Changes to a nanobody against a Bacillales thioredoxin-like protein

The target is a thioredoxin-like protein from Bacillales: MKPIRYMLLGFLAIIIFSGCSKSSKEFIEELKPQHSNYKLHLFYTDGSTPYNEMNEVQVFINSSPVFKDNITEMNGHDYSERLNKKLKKLGITTYPMYVLMNKDGVVYKSPYLSEMKSLIKQELKLN

The starting nanobody, numbered sequentially along its chain: EVQLVESGGGLVQAGGSLRLSCVASGITIEEHAMAWYRQPPGNERDWVATIYGLFTEYADSVKGRFTVSRDNAKNTLYLQMNSLEPEDTATYYCWDENTKIWGQGTLVTVSS

Modelled complex:
């Protein structure tokens, strides 16, 4: 028991150091759109899928061909300790959080859907 | 009557790929929250992935390896499984969150 714990602690310390910078870059890459100009993420808590918020997002996106053409990828993310640690490194500490990504990274983040809608309108009117 | 019928399971080597299908009848899957679950031998049924509208969500253990999708014209839900590992061995089930109906399952076995 005790020797195994010391080995795990040493192993975890090495992994944590090696993984922090690579883990942050890999996490950002995982959030980027693959087939769309933009990708929208919803980070939430409470262990139940926020279908009402997801539906409101989809109604908004479907309200204009400009939104539909540019934002075709969306992910929901339930809370976990590992995810939360990665999000803190990106300055995301409030839930729910809406995050808009493009191929270069984070474009906008907001805990408020009404604000995210306005920011999307601003972003896409420049096109 | 709502029916969900899975197919595409089988034996595959570690590192391989499989695509599971779930053909639905009695519902329009585009309007529902649809999910994949899996039950490893001797274990509880675990959530894998959900699709609702344009939103998808994945269990941490499958992120980056599995992709849920649907073909609305065929009323069919898909699970593309890449980079399969022995711990992915399970019976995979299609689930309709709205009607609370399960499919019968399709067995995936990943050998080392």
């Amino acid at each position: 028991m005790k020797p195994i714990r010391y080995m795990l602690l040493g192993f975890l310390a090495i992994i944590i150091f090696s993984g922090c910078s690579k883990s942050s870059k890999e996490f950002i890459e995982e959030l980027k759109p693959q087939h769309s100009n933009y990708k929208l993420h919803l980070f939430y808590t409470d262990g139940s899928t926020p279908y009402n918020e997801m539906n409101e997002v989809q109604v908004f996106i479907n309200s204009s061909p400009v939104f539909k053409d540019n934002i075709t990828e969306m992910n929901g993310h339930d809370y976990s300790e590992r995810l939360n640690k990665k999000l803190k490194k990106l300055g995301i500490t409030t839930y729910p959080m809406y995050v808009l990504m493009n191929k270069d990274g984070v474009v906008y983040k907001s805990p408020y859907l009404s604000e995210m809608k306005s920011l999307i309108k601003q972003e896409l009117k420049l096109n | 009557e709502v029916q969900l019928v899975e197919s595409g399971g089988g034996l595959v080597q570690a590192g391989g790929s499989l695509r599971l299908s779930c053909v639905a009848s009695g519902i329009t899957i585009e309007e529902h929250a649809m999910a994949w679950y899996r039950q490893p031998p001797g274990n509880e049924r675990d959530w894998v992935a959900t699709i609702y509208g344009l939103f998808t969500e994945y269990a941490d253990s499958v992120k980056g390896r599995f992709t849920v999708s649907r073909d609305n014209a065929k009323n069919t839900l898909y699970l593309q499984m890449n980079s399969l590992e022995p711990e992915d061995t399970a019976t995979y089930y299609c689930w309709d969150e709205n009607t609370k109906i399960w499919g019968q399952g399709t067995l995936v076995t990943v050998s080392s």

All structures and effects on binding here are computed predictions, not measurements.

Step 1. Carrying Tyr52→Asn, the binder is predicted to bind far worse than the starting design. In CDR2, Tyr52 rests against the target's helical residues Tyr51, Met54 and Asn55. The variant has no reliable pose, but a short amide probably cannot cover that surface as a ring does.

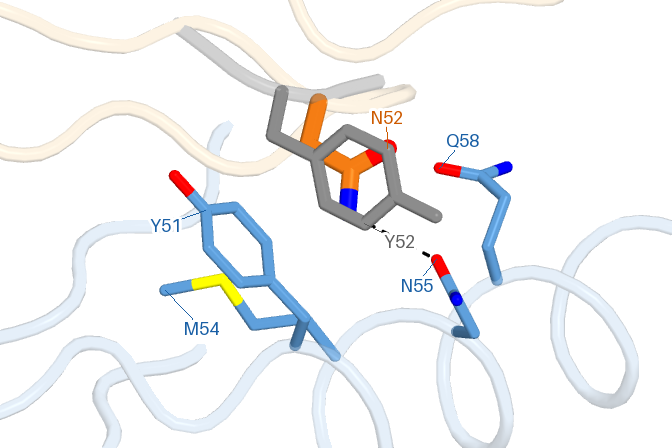
Tyr52→Asn beside target Tyr51, Met54 and Asn55, with the old side chain gray, the new one orange and target residues blue. These views use one predicted model apiece and draw its polar contacts as dashes; the text follows the consensus of the predictions, so the two can differ.

Step 2. For Phe55→Leu, the predicted call is sharply reduced binding. Phe55, also in CDR2, sits between the target's helix (Met54, Val57, Gln58) and strand (Met74, Asn75). The variant cannot be placed with confidence. Leucine is still hydrophobic, so size or flatness seems to matter too.

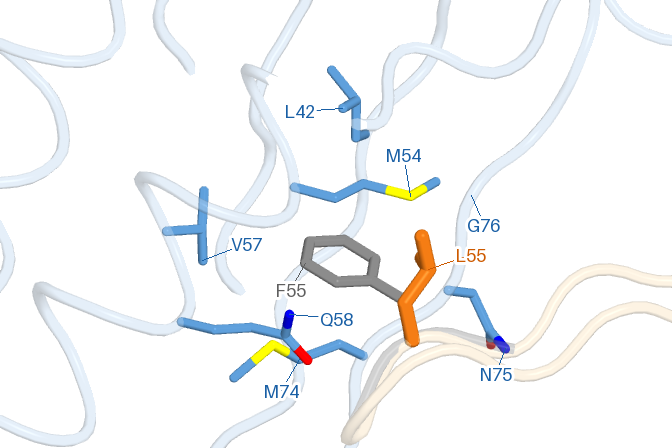
Phe55→Leu, laid onto the earlier design's pose, among target Met54, Val57 and Met74.

Step 3. Phe55→Tyr seems to hurt modelled binding badly, leaving the pose uncertain. Tyrosine keeps the ring and adds only a hydroxyl, which may be costly to bury near target Met54, Val57 and Met74.

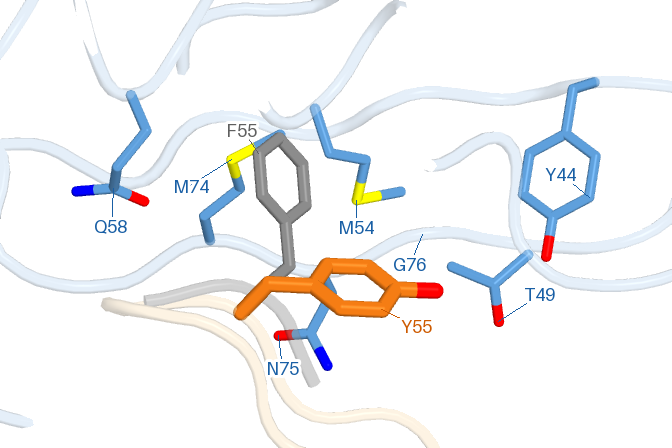
Phe55→Tyr with target Met54, Gln58 and Met74.

Step 4. Were the binder to take on Tyr52→Gln, the expected result would be a large loss of binding. No dependable pose emerges. Glutamine reaches further than asparagine, yet apparently it still cannot replace the ring against target Tyr51 and Met54.

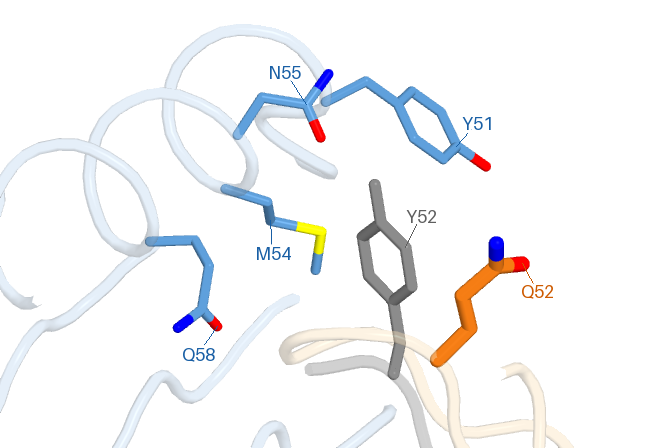
Tyr52→Gln with target Tyr51, Met54 and Asn55.

Step 5. Predicted affinity after Tyr52→Thr + Glu57→Gln is reduced. Thr52 keeps contact with target Tyr51 and Met54 but loses Asn55. In CDR2, Glu57 hydrogen-bonds to target Tyr44 and the Asp78 backbone while lying against Tyr44 and Gly76, and Gln57 retains only the Tyr44 bond and Gly76 contact. Binder Leu54 gains target Ile61, and binder Phe55 trades target Gln58 for Leu42. Either change could be responsible for the loss.

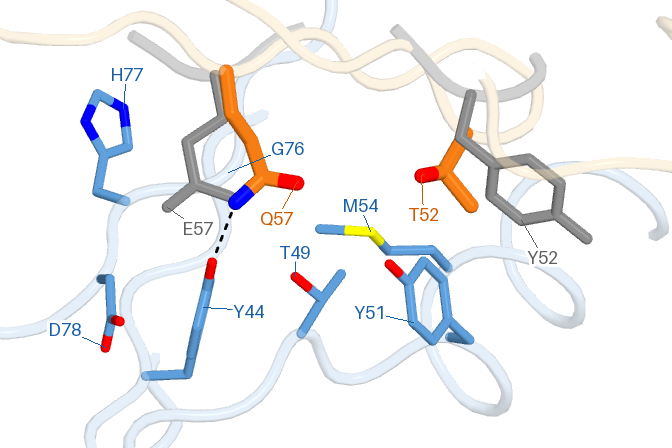
Tyr52→Thr + Glu57→Gln with target Tyr44, Tyr51, Met54 and Asp78.

Step 6. With Tyr58→Trp, the binder is expected to bind worse than the working design, which is still the starting sequence. Tyr58 in CDR2 only grazes target Asn75, and the variant's pose is uncertain, so the contacts do not explain the loss.

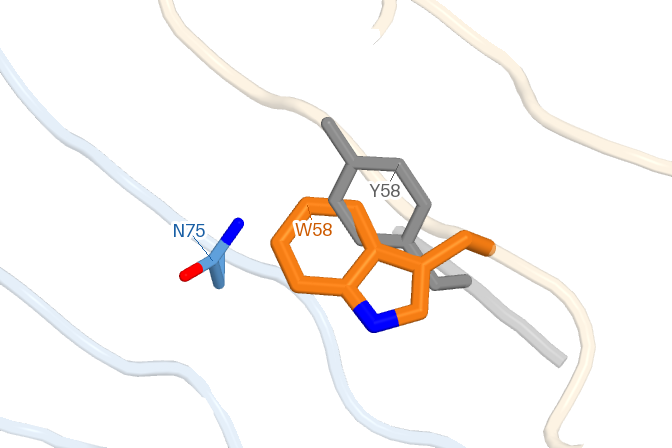
Tyr58→Trp beside target Asn75.

Step 7. On Thr50→Arg + Thr56→Val + Glu57→Asp, all in CDR2, the predicted call is enhanced binding. Thr50 hardly reaches target Tyr51, whereas the long Arg50 lies against target Thr49 and Tyr51 and hydrogen-bonds to both. The binder's framework Asp60 also gains a hydrogen bond to target Ser80.

Val56 gives up threonine's side-chain bond to target Asn75 but keeps the backbone pairing with Met74 and Gly76, which suits a strand-favoring residue like valine. The shorter Asp57 still bonds to target Tyr44, but loses the packing on that ring and the bond to Asp78. Arginine is a plausible source of the gain, though this step does not isolate it. All three changes enter the working design.

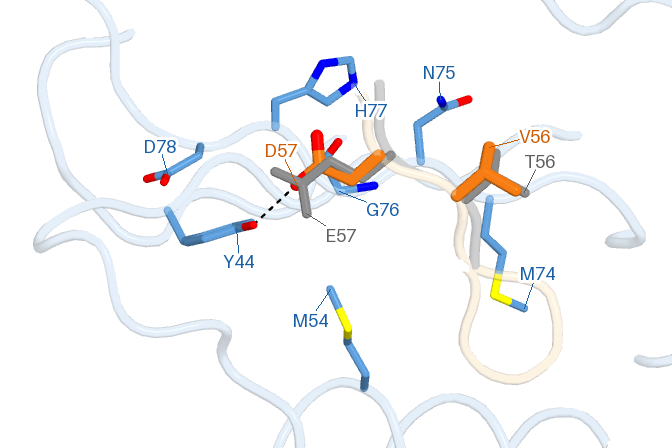
Thr56→Val + Glu57→Asp with target Tyr44, Met74, Asn75, Gly76 and Asp78.

Step 8. Ala33→Met + Arg50→Phe + Val56→His looks very damaging to predicted binding, and no trustworthy pose remains. Ala33 in CDR1 sits against target Tyr51, where methionine may be crowded. Phenylalanine cannot make Arg50's hydrogen bonds, and histidine may suit the strand pairing less well than valine. These effects cannot be separated.

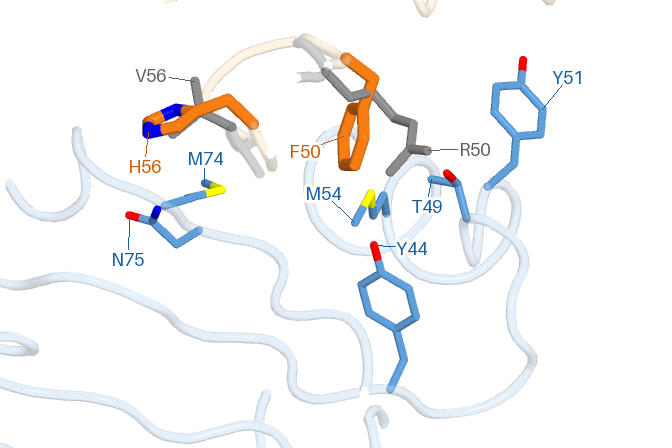
Arg50→Phe + Val56→His with target Thr49, Tyr51, Met74 and Asn75.

Step 9. Adopting Tyr52→Asn + Asp57→Gln would bring a large predicted loss of binding. In the working design, Tyr52 covers the target helix and also hydrogen-bonds to its Asn55, while Asp57 bonds to target Tyr44. The new contacts are unresolved, but step 1 suggests that losing the ring could be enough.

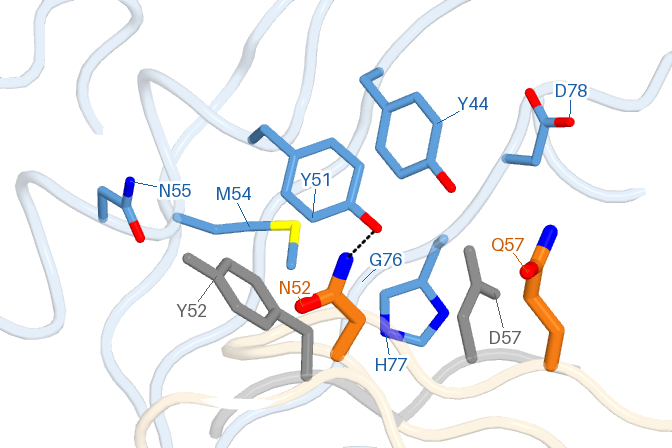
Tyr52→Asn + Asp57→Gln with target Tyr44, Tyr51 and Asn55.

Step 10. Computed affinity after Leu54→Lys + Val56→Ala + Glu97→Asp is greatly reduced. Leu54 in CDR2 touches target Met74 and bonds through its backbone to Gln58, while Glu97 in CDR3 leans on target Tyr51. Without a credible pose, the candidates are a charge beside the methionine, a weaker strand former at binder position 56, and a shorter reach from CDR3.

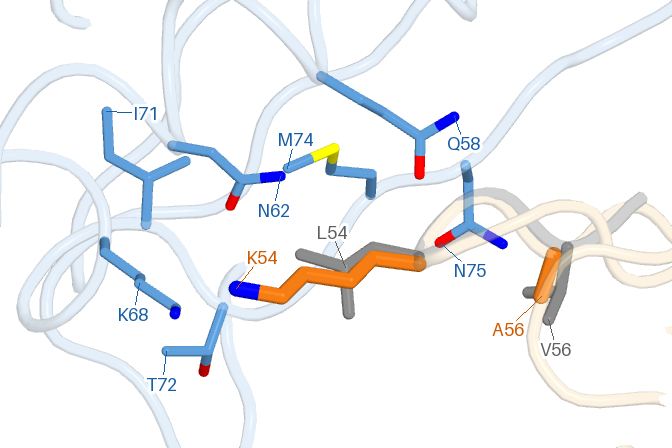
Leu54→Lys + Val56→Ala with target Gln58, Met74 and Asn75.

Step 11. Carrying Arg50→Gln alone, the binder is modelled to bind worse than the working design. Glutamine keeps a hydrogen bond to target Thr49 but loses the one to Tyr51, along with the packing on both. A new backbone bond from binder Gly53 to target Gln58 apparently does not compensate. This supports a role for arginine's length and guanidinium group.

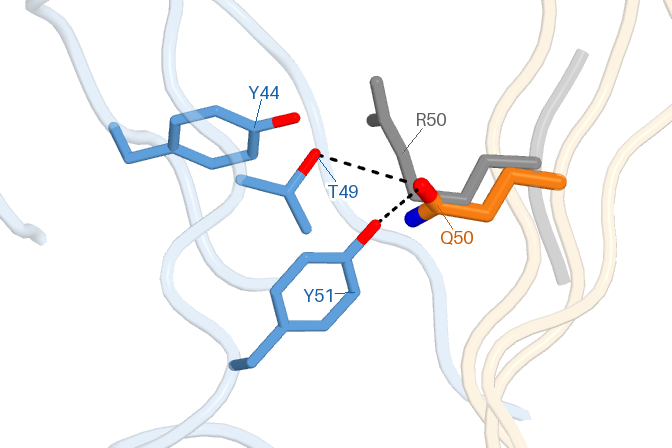
Arg50→Gln with target Tyr44, Thr49 and Tyr51.

Step 12. For Phe55→Trp + Asn98→Asp, the prediction is stronger binding. Trp55 keeps all of phenylalanine's partners, extends to target strand residues Leu40, Leu42 and Gly76, and hydrogen-bonds to the backbone of target Met54. Binder Val56 loses its backbone bond to target Asn75.

Position 98 in CDR3 makes no lasting contact before or after, so tryptophan is the likelier contributor, although it is not tested alone. Compared with leucine or tyrosine, it offers a broader nonpolar face, and its polar group finds a partner. Both changes are carried forward.

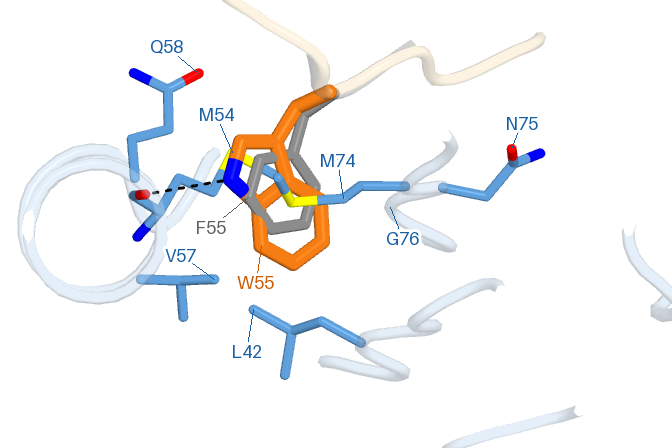
Phe55→Trp among target Leu42, Met54, Val57, Met74 and Gly76.

Step 13. Tyr52→Asn, on this working design, seems to hurt predicted binding. Asn52 only brushes target Tyr51, Asn55 and Gln58, giving up tyrosine's packing and its bond to Asn55. Binder Ala33 also loses target Tyr51, and Trp55 loses target Gln58, suggesting that the ring helps seat its neighbors.

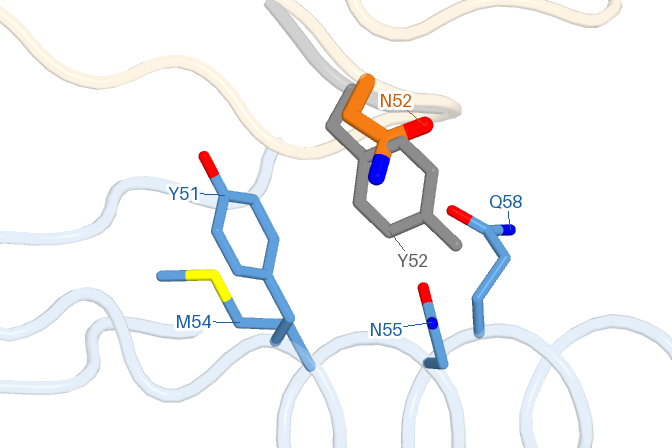
Tyr52→Asn with target Tyr51, Met54, Asn55 and Gln58.

Step 14. Were the binder to take on Asp57→Glu, the computed result would be improved binding. The extra methylene restores packing on target Tyr44 and the bond to the Asp78 backbone. That appears to outweigh Arg50's lost packing on target Thr49 and Tyr52's lost contacts with target Asn55. Glu57 returns to the working design, a reminder that a winning combination like step 7 can include a change worth undoing.

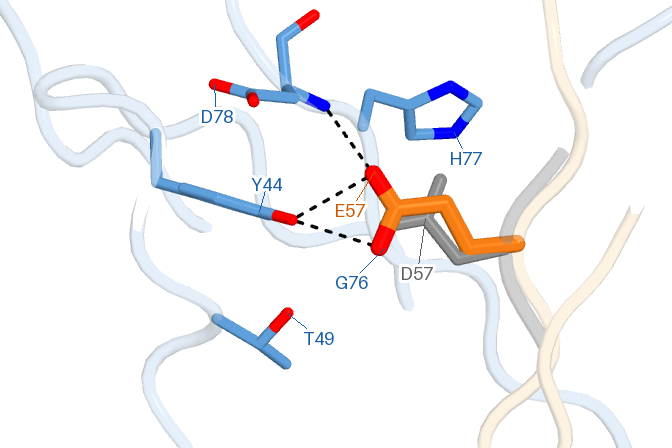
Asp57→Glu with target Tyr44, Gly76 and Asp78.

Step 15. Predicted affinity after Arg50→Leu + Tyr52→Asp falls steeply, with no convincing pose. Leucine cannot supply arginine's hydrogen bonds to target Thr49 and Tyr51, and aspartate puts a charge where a ring covered target Tyr51 and Met54. Both probably contribute.

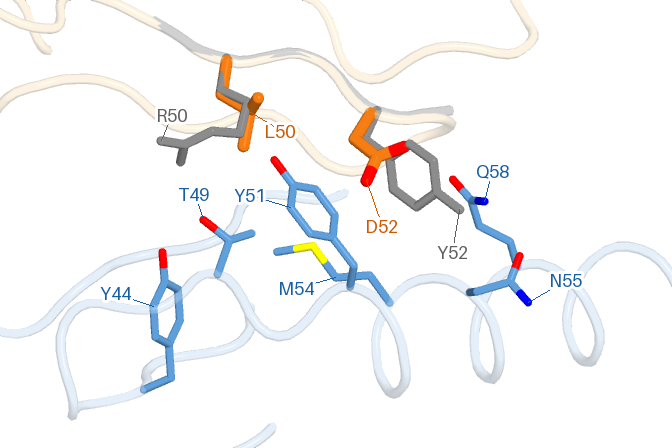
Arg50→Leu + Tyr52→Asp, laid onto the earlier design's pose, with target Thr49, Tyr51 and Met54.

Step 16. Carrying Glu57→Tyr + Tyr58→Phe, the binder is predicted to bind far worse than the working design. Tyr57 touches target Thr49, Met54 and Gly76 but forfeits the bonds to Tyr44 and Asp78. Binder Ala33, Arg50 and Tyr52 lose their contacts with target Tyr51, Thr49 and Met54, respectively. Phe58 skims target Asn75 as before, so the bulky ring at 57 is the more likely cause.

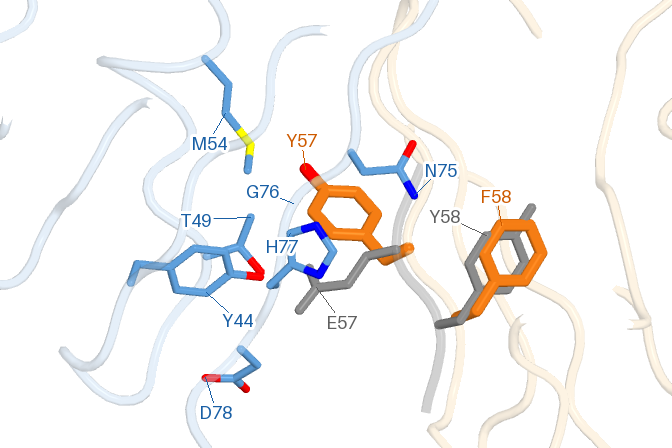
Glu57→Tyr + Tyr58→Phe with target Tyr44, Thr49, Met54 and Asn75.

The best design comes from step 14 and is predicted to bind far better than the start, with a confidently modelled interface. It carries Thr50→Arg + Phe55→Trp + Thr56→Val + Asn98→Asp.

Its sequence is: EVQLVESGGGLVQAGGSLRLSCVASGITIEEHAMAWYRQPPGNERDWVARIYGLWVEYADSVKGRFTVSRDNAKNTLYLQMNSLEPEDTATYYCWDEDTKIWGQGTLVTVSS

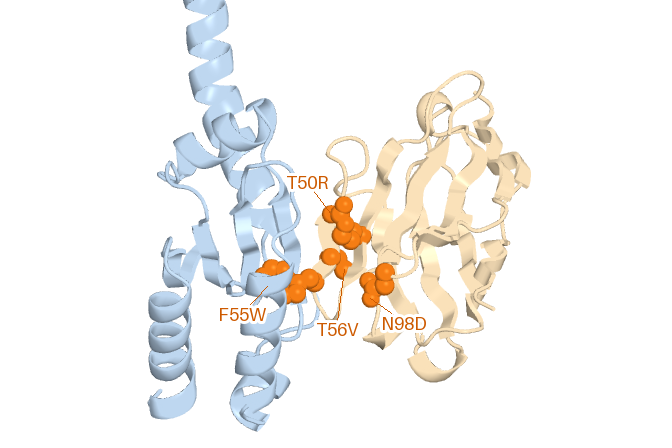
The whole final complex, target pale blue and binder pale orange, with side chains that differ from the start as orange spheres.

Against this target, the predictions favor an interface carried by CDR2. They prefer tryptophan at binder position 55, between the target's helix and strands, and tyrosine at 52, against target Tyr51 and Met54. On either side they favor long hydrogen-bonding side chains: Arg50 reaching target Thr49 and Tyr51, and Glu57 reaching target Tyr44 and the Asp78 backbone. Binder position 56 pairs with the target strand through its backbone, and both threonine and valine support that. Binder Ala33 and Leu54 add packing, while framework Asp60 and Lys63 bond to target Ser80 and His77.

The predictions disfavor smaller polar residues at binder position 52, leucine or tyrosine at 55, a shorter reach at 50 or 57, and tryptophan at 58. Hydrophobic residues at 50, bulk at 33, lysine at 54, alanine or histidine at 56, and glutamine or tyrosine at 57 also look risky, though that evidence comes only from combined changes.